The site on this GIY-YIG nuclease family protein, from the Bacteroidota/Chlorobiota group, poses a mixed chemical problem. Its helices and strands set greasy side chains beside charged and polar groups, and a binder has to cover the first without leaving the others deprived of water or a partner. The binder here was a nanobody. All the structures and effects on binding described below were predicted by computer, and none was measured.

Target sequence: MDVQYYTYILKSTKDGKYYYGHSKDLTKRLKEHNAGKVRSTKGRRPFVILYSETFTSKSEAYKREIYFKSIEGYNYLRENRII

Starting nanobody: DVQLVESGGGLVQAGGSLRLSCAASGFTVRKDFMYWGRQAPGKGREWVSGIVPDDDETYYADSVKGRFTISRDNAKNTLYLQMNNLKPEDTALYYCARLGTNRRSGLYWGQGTQVTVSS

Predicted complex (target, then binder):
Amino acid sequence: MDVQYYTYILKSTKDGKYYYGHSKDLTKRLKEHNAGKVRSTKGRRPFVILYSETFTSKSEAYKREIYFKSIEGYNYLRENRII
Amino acid sequence: DVQLVESGGGLVQAGGSLRLSCAASGFTVRKDFMYWGRQAPGKGREWVSGIVPDDDETYYADSVKGRFTISRDNAKNTLYLQMNNLKPEDTALYYCARLGTNRRSGLYWGQGTQVTVSS
């Protein structure tokens, strides 16, 4: 009934750095990353989820992901002690 | 509506053990991502240990692996952190955190409980 999209932040337990993405299913996506099914993160496993925001639109979740990757987004995340 | 209340902190000698509790209300601990963080004086927040919804898969920071165990009691709606072989560098304010994805979505954390490990 409710279709939800998530913008999420993962932290690599191996290198301490972050990964930003969006998904319809946070638990499934986290498991895909940790199972080595995502080429860009395979070498940085395992990951933990630190944060997410929920949207009813894929477009808005994507825009938020892009924002988190920007200088302004980094400042927002630091000021709110998310990272 | 969402509340997280940590307890179980205190003063303990190096090598000792403590068990922290996080009593939750306004949501179901089984259904959300839950984790423990800590903050030592003059340092940023450090992620310590987490547990995923439903399937009890757990994760640990390298600094605590083998010494700390996260768990939850779904009947009591409570998250735990068993801390063994404590070291002075474990001294920090420990807080539990909940990341909601449905009702009352977003990141919530409690006020924390102080753990002080003397050498």

Residues are numbered sequentially along each chain, not by an antibody scheme. At the outset, the nanobody's Phe33 lay against target Leu26, Thr27 and Ile49, its Trp47 covered Val48 and Leu50, and its Asp55 formed a salt bridge with Lys31. Each round began from the best design so far, the parent.

The first round, Thr101→Asp in CDR3, gave a design predicted to bind more tightly, which became the parent. The threonine had touched target Tyr6, whereas the aspartate found no lasting partner. The nanobody shifted, bringing its Tyr35 onto target Val48 and the Ile49 backbone and parting its Arg45 from the like-charged target Arg81. The benefit probably came from this repositioning.

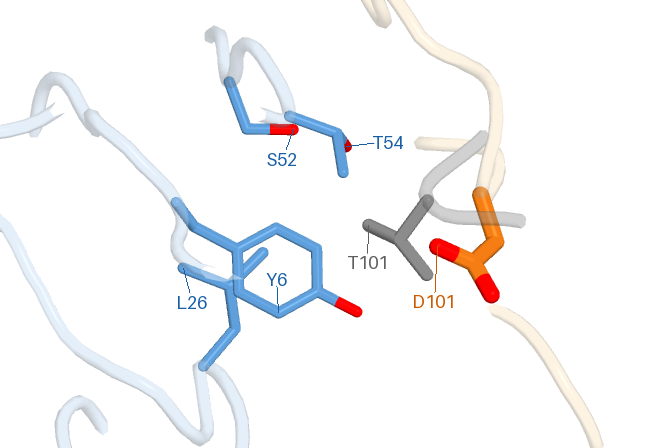
Thr101→Asp, with the old side chain in gray, the new one in orange, and target Tyr6, Leu26, Ser52 and Thr54 in blue. The close-ups each come from a single predicted structure, whose polar contacts are dashed; only those that persist from model to model count as bonds in the text.

Ser105→Tyr, also in CDR3, was computed to be strongly unfavorable. The serine's main chain had hydrogen-bonded to that of target Ser52, while the tyrosine merely grazed target Tyr51. Neighboring binder residues also let go of target Glu53 and Thr54, suggesting that the bulky ring pried the loop off the strand.

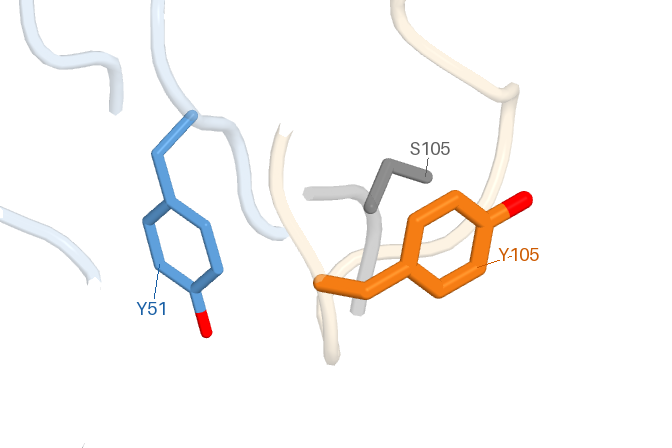
Ser105→Tyr near target Tyr51, with the parent superposed on the new pose.

The CDR3 pair Arg103→Glu/Arg104→Asn was predicted to be highly deleterious. In the parent, Arg103 made a backbone hydrogen bond to target Thr54, and Arg104 made a salt bridge to target Glu53 and a hydrogen bond to target Tyr76. The variant could not be placed reliably, and the damage could not be assigned to either substitution.

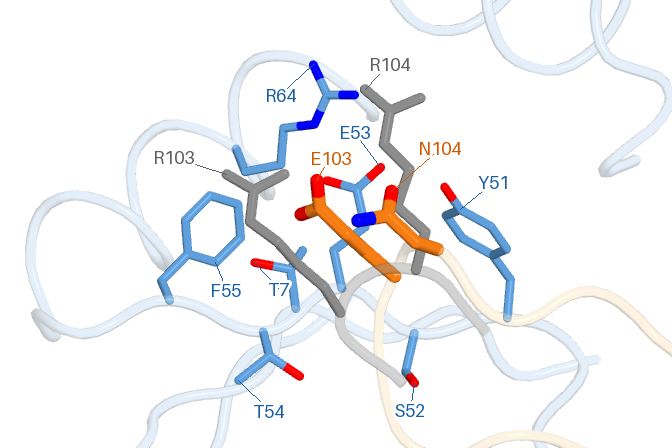
Arg103→Glu/Arg104→Asn overlaid on the parent's pose, with target residues including Glu53, Thr54 and Arg64.

With Phe33→Thr in CDR1, the nanobody was expected to be a much weaker binder. The phenyl ring had spanned target Leu26, Thr27, Leu30 and Ile49, a largely hydrophobic patch between helix and strand. Threonine was presumably too small and polar to cover it, and no convincing complex emerged.

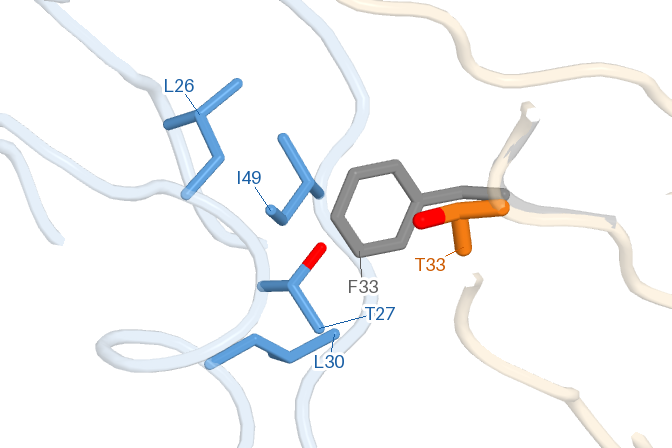
Phe33→Thr superposed on the parent's pose, beside target Leu26, Thr27, Leu30 and Ile49.

Tyr35→Leu/Leu99→Tyr, in CDR1 and CDR3, was predicted to bind far more weakly. Both original residues had met target Ile49, Tyr35 by a hydrogen bond to its backbone and Leu99 by packing. A leucine side chain cannot make that bond, and tyrosine may have crowded position 99, but the variant's placement was too uncertain to tell.

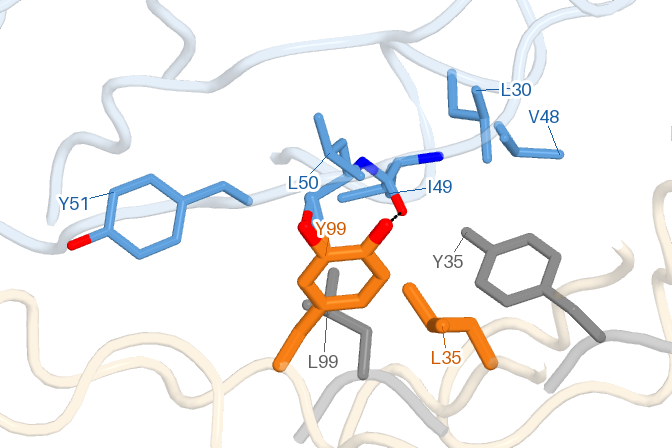
Tyr35→Leu/Leu99→Tyr with target Leu30, Val48, Ile49, Leu50 and Tyr51.

The next round tried Arg104→Tyr, which was computed to be very unfavorable. The arginine had paired with target Glu53, despite lying near the positive target Arg64. A neutral ring cannot supply that salt bridge, which may be why the variant had no well-defined pose.

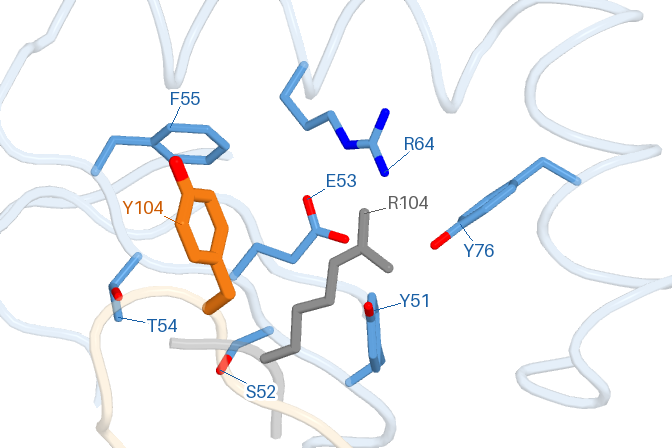
Arg104→Tyr among target residues including Glu53, Arg64 and Tyr76.

Glu57→Tyr/Leu107→Tyr was expected to be a weaker binder. In CDR2, Tyr57 still leaned on target Lys31 but lacked the glutamate's salt bridge. In CDR3, Tyr107 gave up the leucine's contact with target Leu50, and the loop's backbone bond to target Thr54 disappeared. Either substitution could have been responsible.

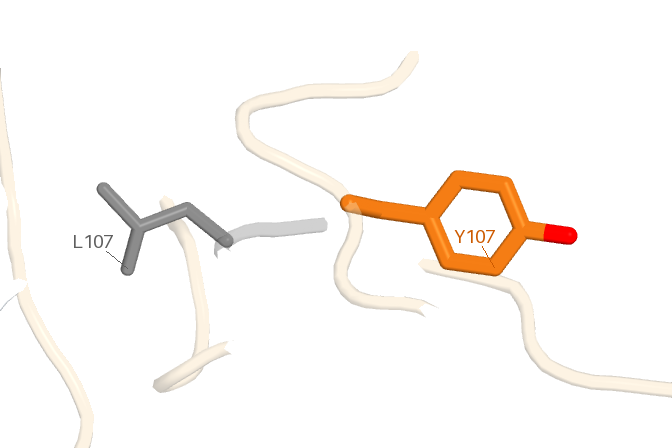
Leu107→Tyr with the parent superposed on the new pose and no target residue near enough to draw.

A large deleterious effect was predicted for Arg104→Trp. The indole still rested on target Glu53, but the salt bridge and the hydrogen bond to target Tyr76 were gone. Taken with the tyrosine result, this suggested that aromatic packing could not replace arginine's polar interactions.

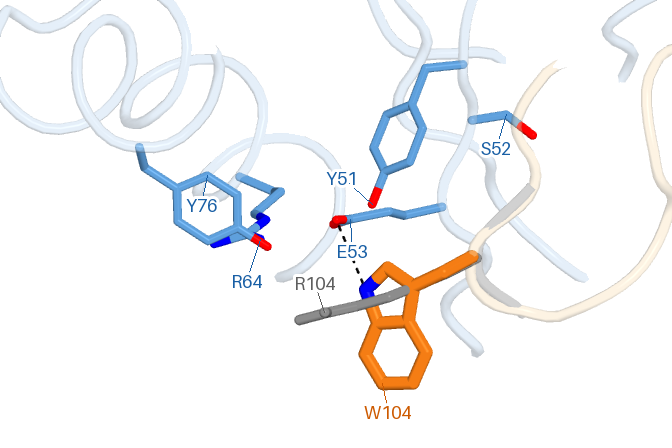
Arg104→Trp with target Tyr51, Ser52, Glu53, Arg64 and Tyr76.

Gly106→Trp in CDR3 was predicted to be roughly neutral, and the parent was kept. Glycine had only brushed target Leu50 and Tyr51, whereas tryptophan lay against Tyr51 and Ile82. There was evidently room for a ring, but the contacts did not explain why filling it brought no gain.

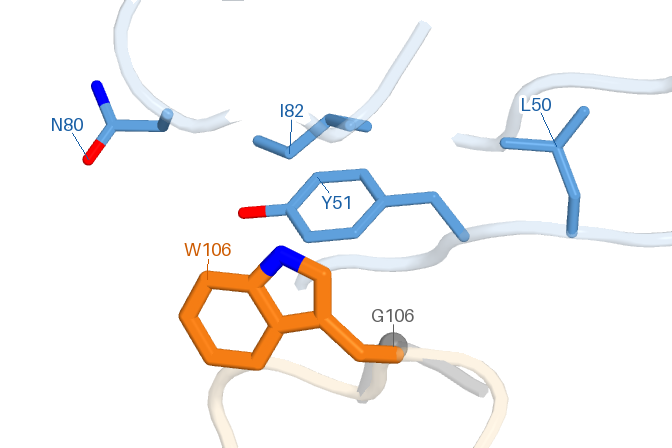
Gly106→Trp beside target Leu50, Tyr51, Asn80 and Ile82.

Phe33→Tyr/Ser105→Gln was computed to be severely unfavorable. No dependable pose was found. The added hydroxyl may have suited the hydrophobic patch around target Leu26 and Ile49 poorly, or glutamine may have disturbed the backbone pairing with target Ser52; the round did not separate these possibilities.

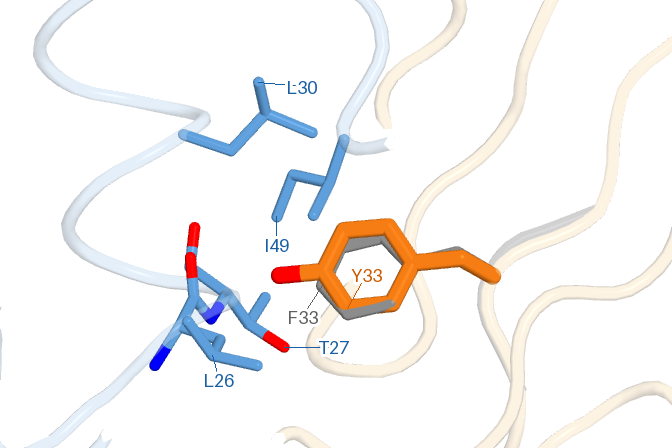
Phe33→Tyr overlaid on the parent's pose, with target Leu26, Thr27, Leu30 and Ile49.

After Leu99→Met, the nanobody was predicted to bind more weakly. Leucine had touched target Ile49, and methionine reached Leu26, Leu50, Tyr51 and Ser52 as well. CDR3 formed new backbone bonds through Gly100 and Asn102, but lost its bond to target Thr54 and its salt bridge to Glu53. The broader packing apparently did not repay that rearrangement.

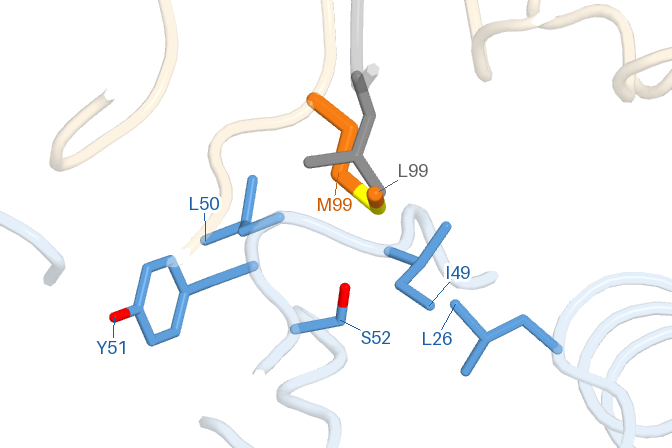
Leu99→Met with target Leu26, Ile49, Leu50, Tyr51 and Ser52.

Tyr59→Thr in CDR2 was expected to make a far weaker binder. The tyrosine had rested on Asn34 of the target helix, probably beyond a threonine's reach, and the variant's position on the target became uncertain.

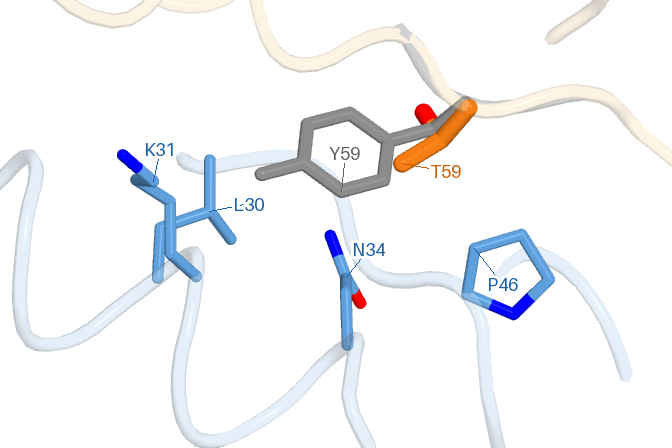
Tyr59→Thr superposed on the parent's pose, near target Leu30, Lys31, Asn34 and Pro46.

Glu57→Thr was predicted to be beneficial and was carried forward alongside Asp101. Threonine kept the packing against target Lys31 while giving up the salt bridge. With binder Asp55 available to pair with that lysine, another carboxylate may have been dispensable, though the contacts alone did not account for an improvement.

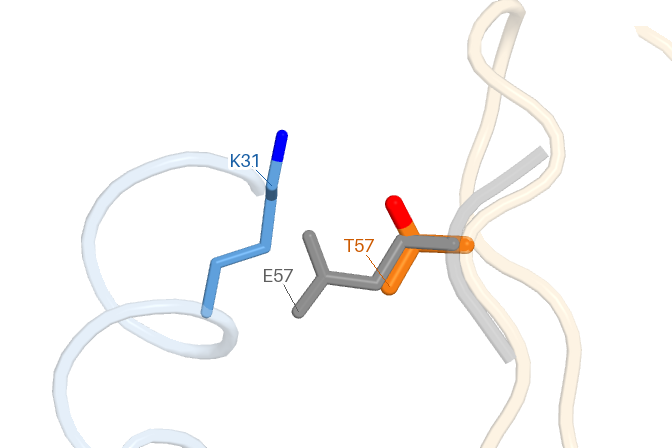
Glu57→Thr beside target Lys31.

On this new parent, Pro53→Trp in CDR2 was computed to be strongly unfavorable. Proline had only skimmed target Thr27, and tryptophan made no stable contact. Binder Phe33 came away from target Leu26 and Thr27, and binder Val52 from Thr27, so the small, rigid proline had probably helped to seat its neighbors against the helix.

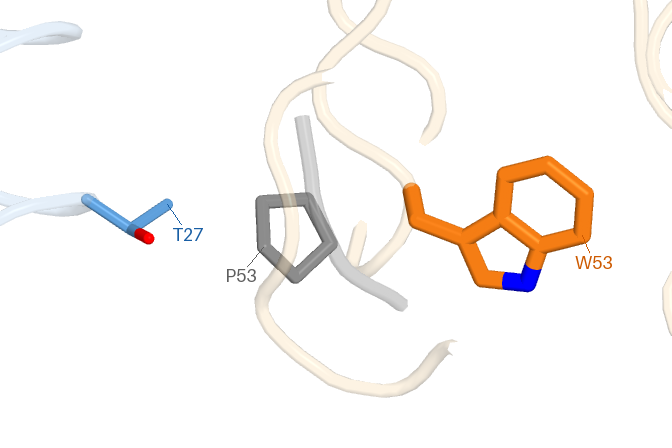
Pro53→Trp near target Thr27.

Asp32→Ser/Ser105→Ala was expected to be a stronger binder and became the parent. Position 32, in CDR1, had no persistent target contact before or after, and Ala105 preserved the backbone bond to target Ser52. The unchanged contacts left the gain unexplained, and neither substitution could be credited alone.

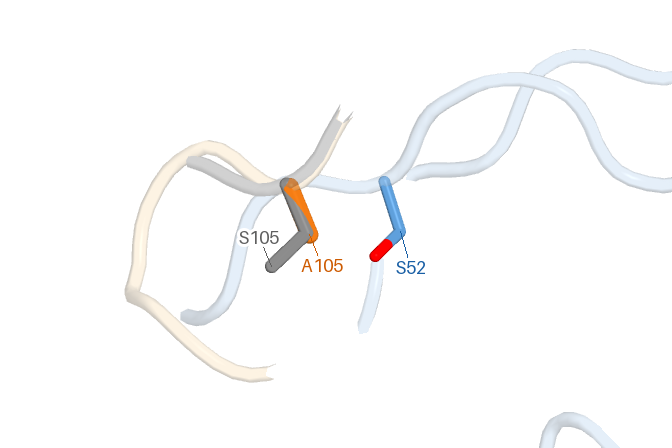
Ser105→Ala beside target Ser52.

Leu99→Val was predicted to bind much more weakly. Valine retained contact with target Ile49 and Leu50 and added Tyr51, but the nanobody moved. Although CDR3 found other hydrogen bonds, binder Tyr35 lost target Val48 and Ile49, and binder Arg103 lost Thr54. As with methionine, a differently shaped side chain seemed to alter how the loop paired with the strand.

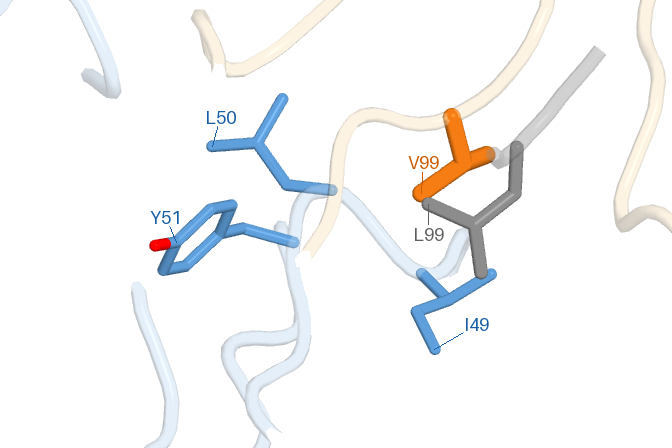
Leu99→Val with target Ile49, Leu50 and Tyr51.

The best design overall carried Asp32→Ser/Glu57→Thr/Thr101→Asp/Ser105→Ala. It was predicted to bind far more tightly than the starting nanobody, and its interface was modelled with confidence.

Final nanobody: DVQLVESGGGLVQAGGSLRLSCAASGFTVRKSFMYWGRQAPGKGREWVSGIVPDDDTTYYADSVKGRFTISRDNAKNTLYLQMNNLKPEDTALYYCARLGDNRRAGLYWGQGTQVTVSS

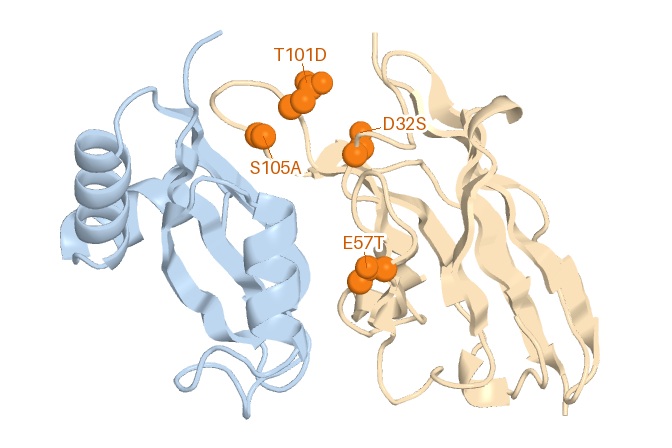
The whole final complex, with the target in pale blue, the nanobody in pale orange, and side chains that differ from the start as orange spheres.

Against this target, the predictions favored a hydrophobic center with CDR3 paired along the adjoining strand. The center called for phenylalanine at binder position 33 over target Leu26, Leu30 and Ile49, and for leucine at 99 against Ile49 and Leu50, supported by binder Tyr35, Trp47 and Leu107. Along the helix, the preferred arrangement placed binder Tyr59 on target Asn34 and met target Lys31 with aspartate at 55 and neutral threonine at 57. Along the strand, it used backbone bonds from binder positions 103 and 105 to target Thr54 and Ser52, a small side chain at 105, and arginine at 104 opposite target Glu53. Aspartate was favored over threonine at 101, despite having no steady partner.

The predictions argued against aromatic rings at binder positions 53, 104 and 105, against shrinking 33 or 59 to threonine, and against even conservative replacement of Leu99. Extra packing brought no predicted advantage when it displaced the loop's existing hydrogen bonds and salt bridge.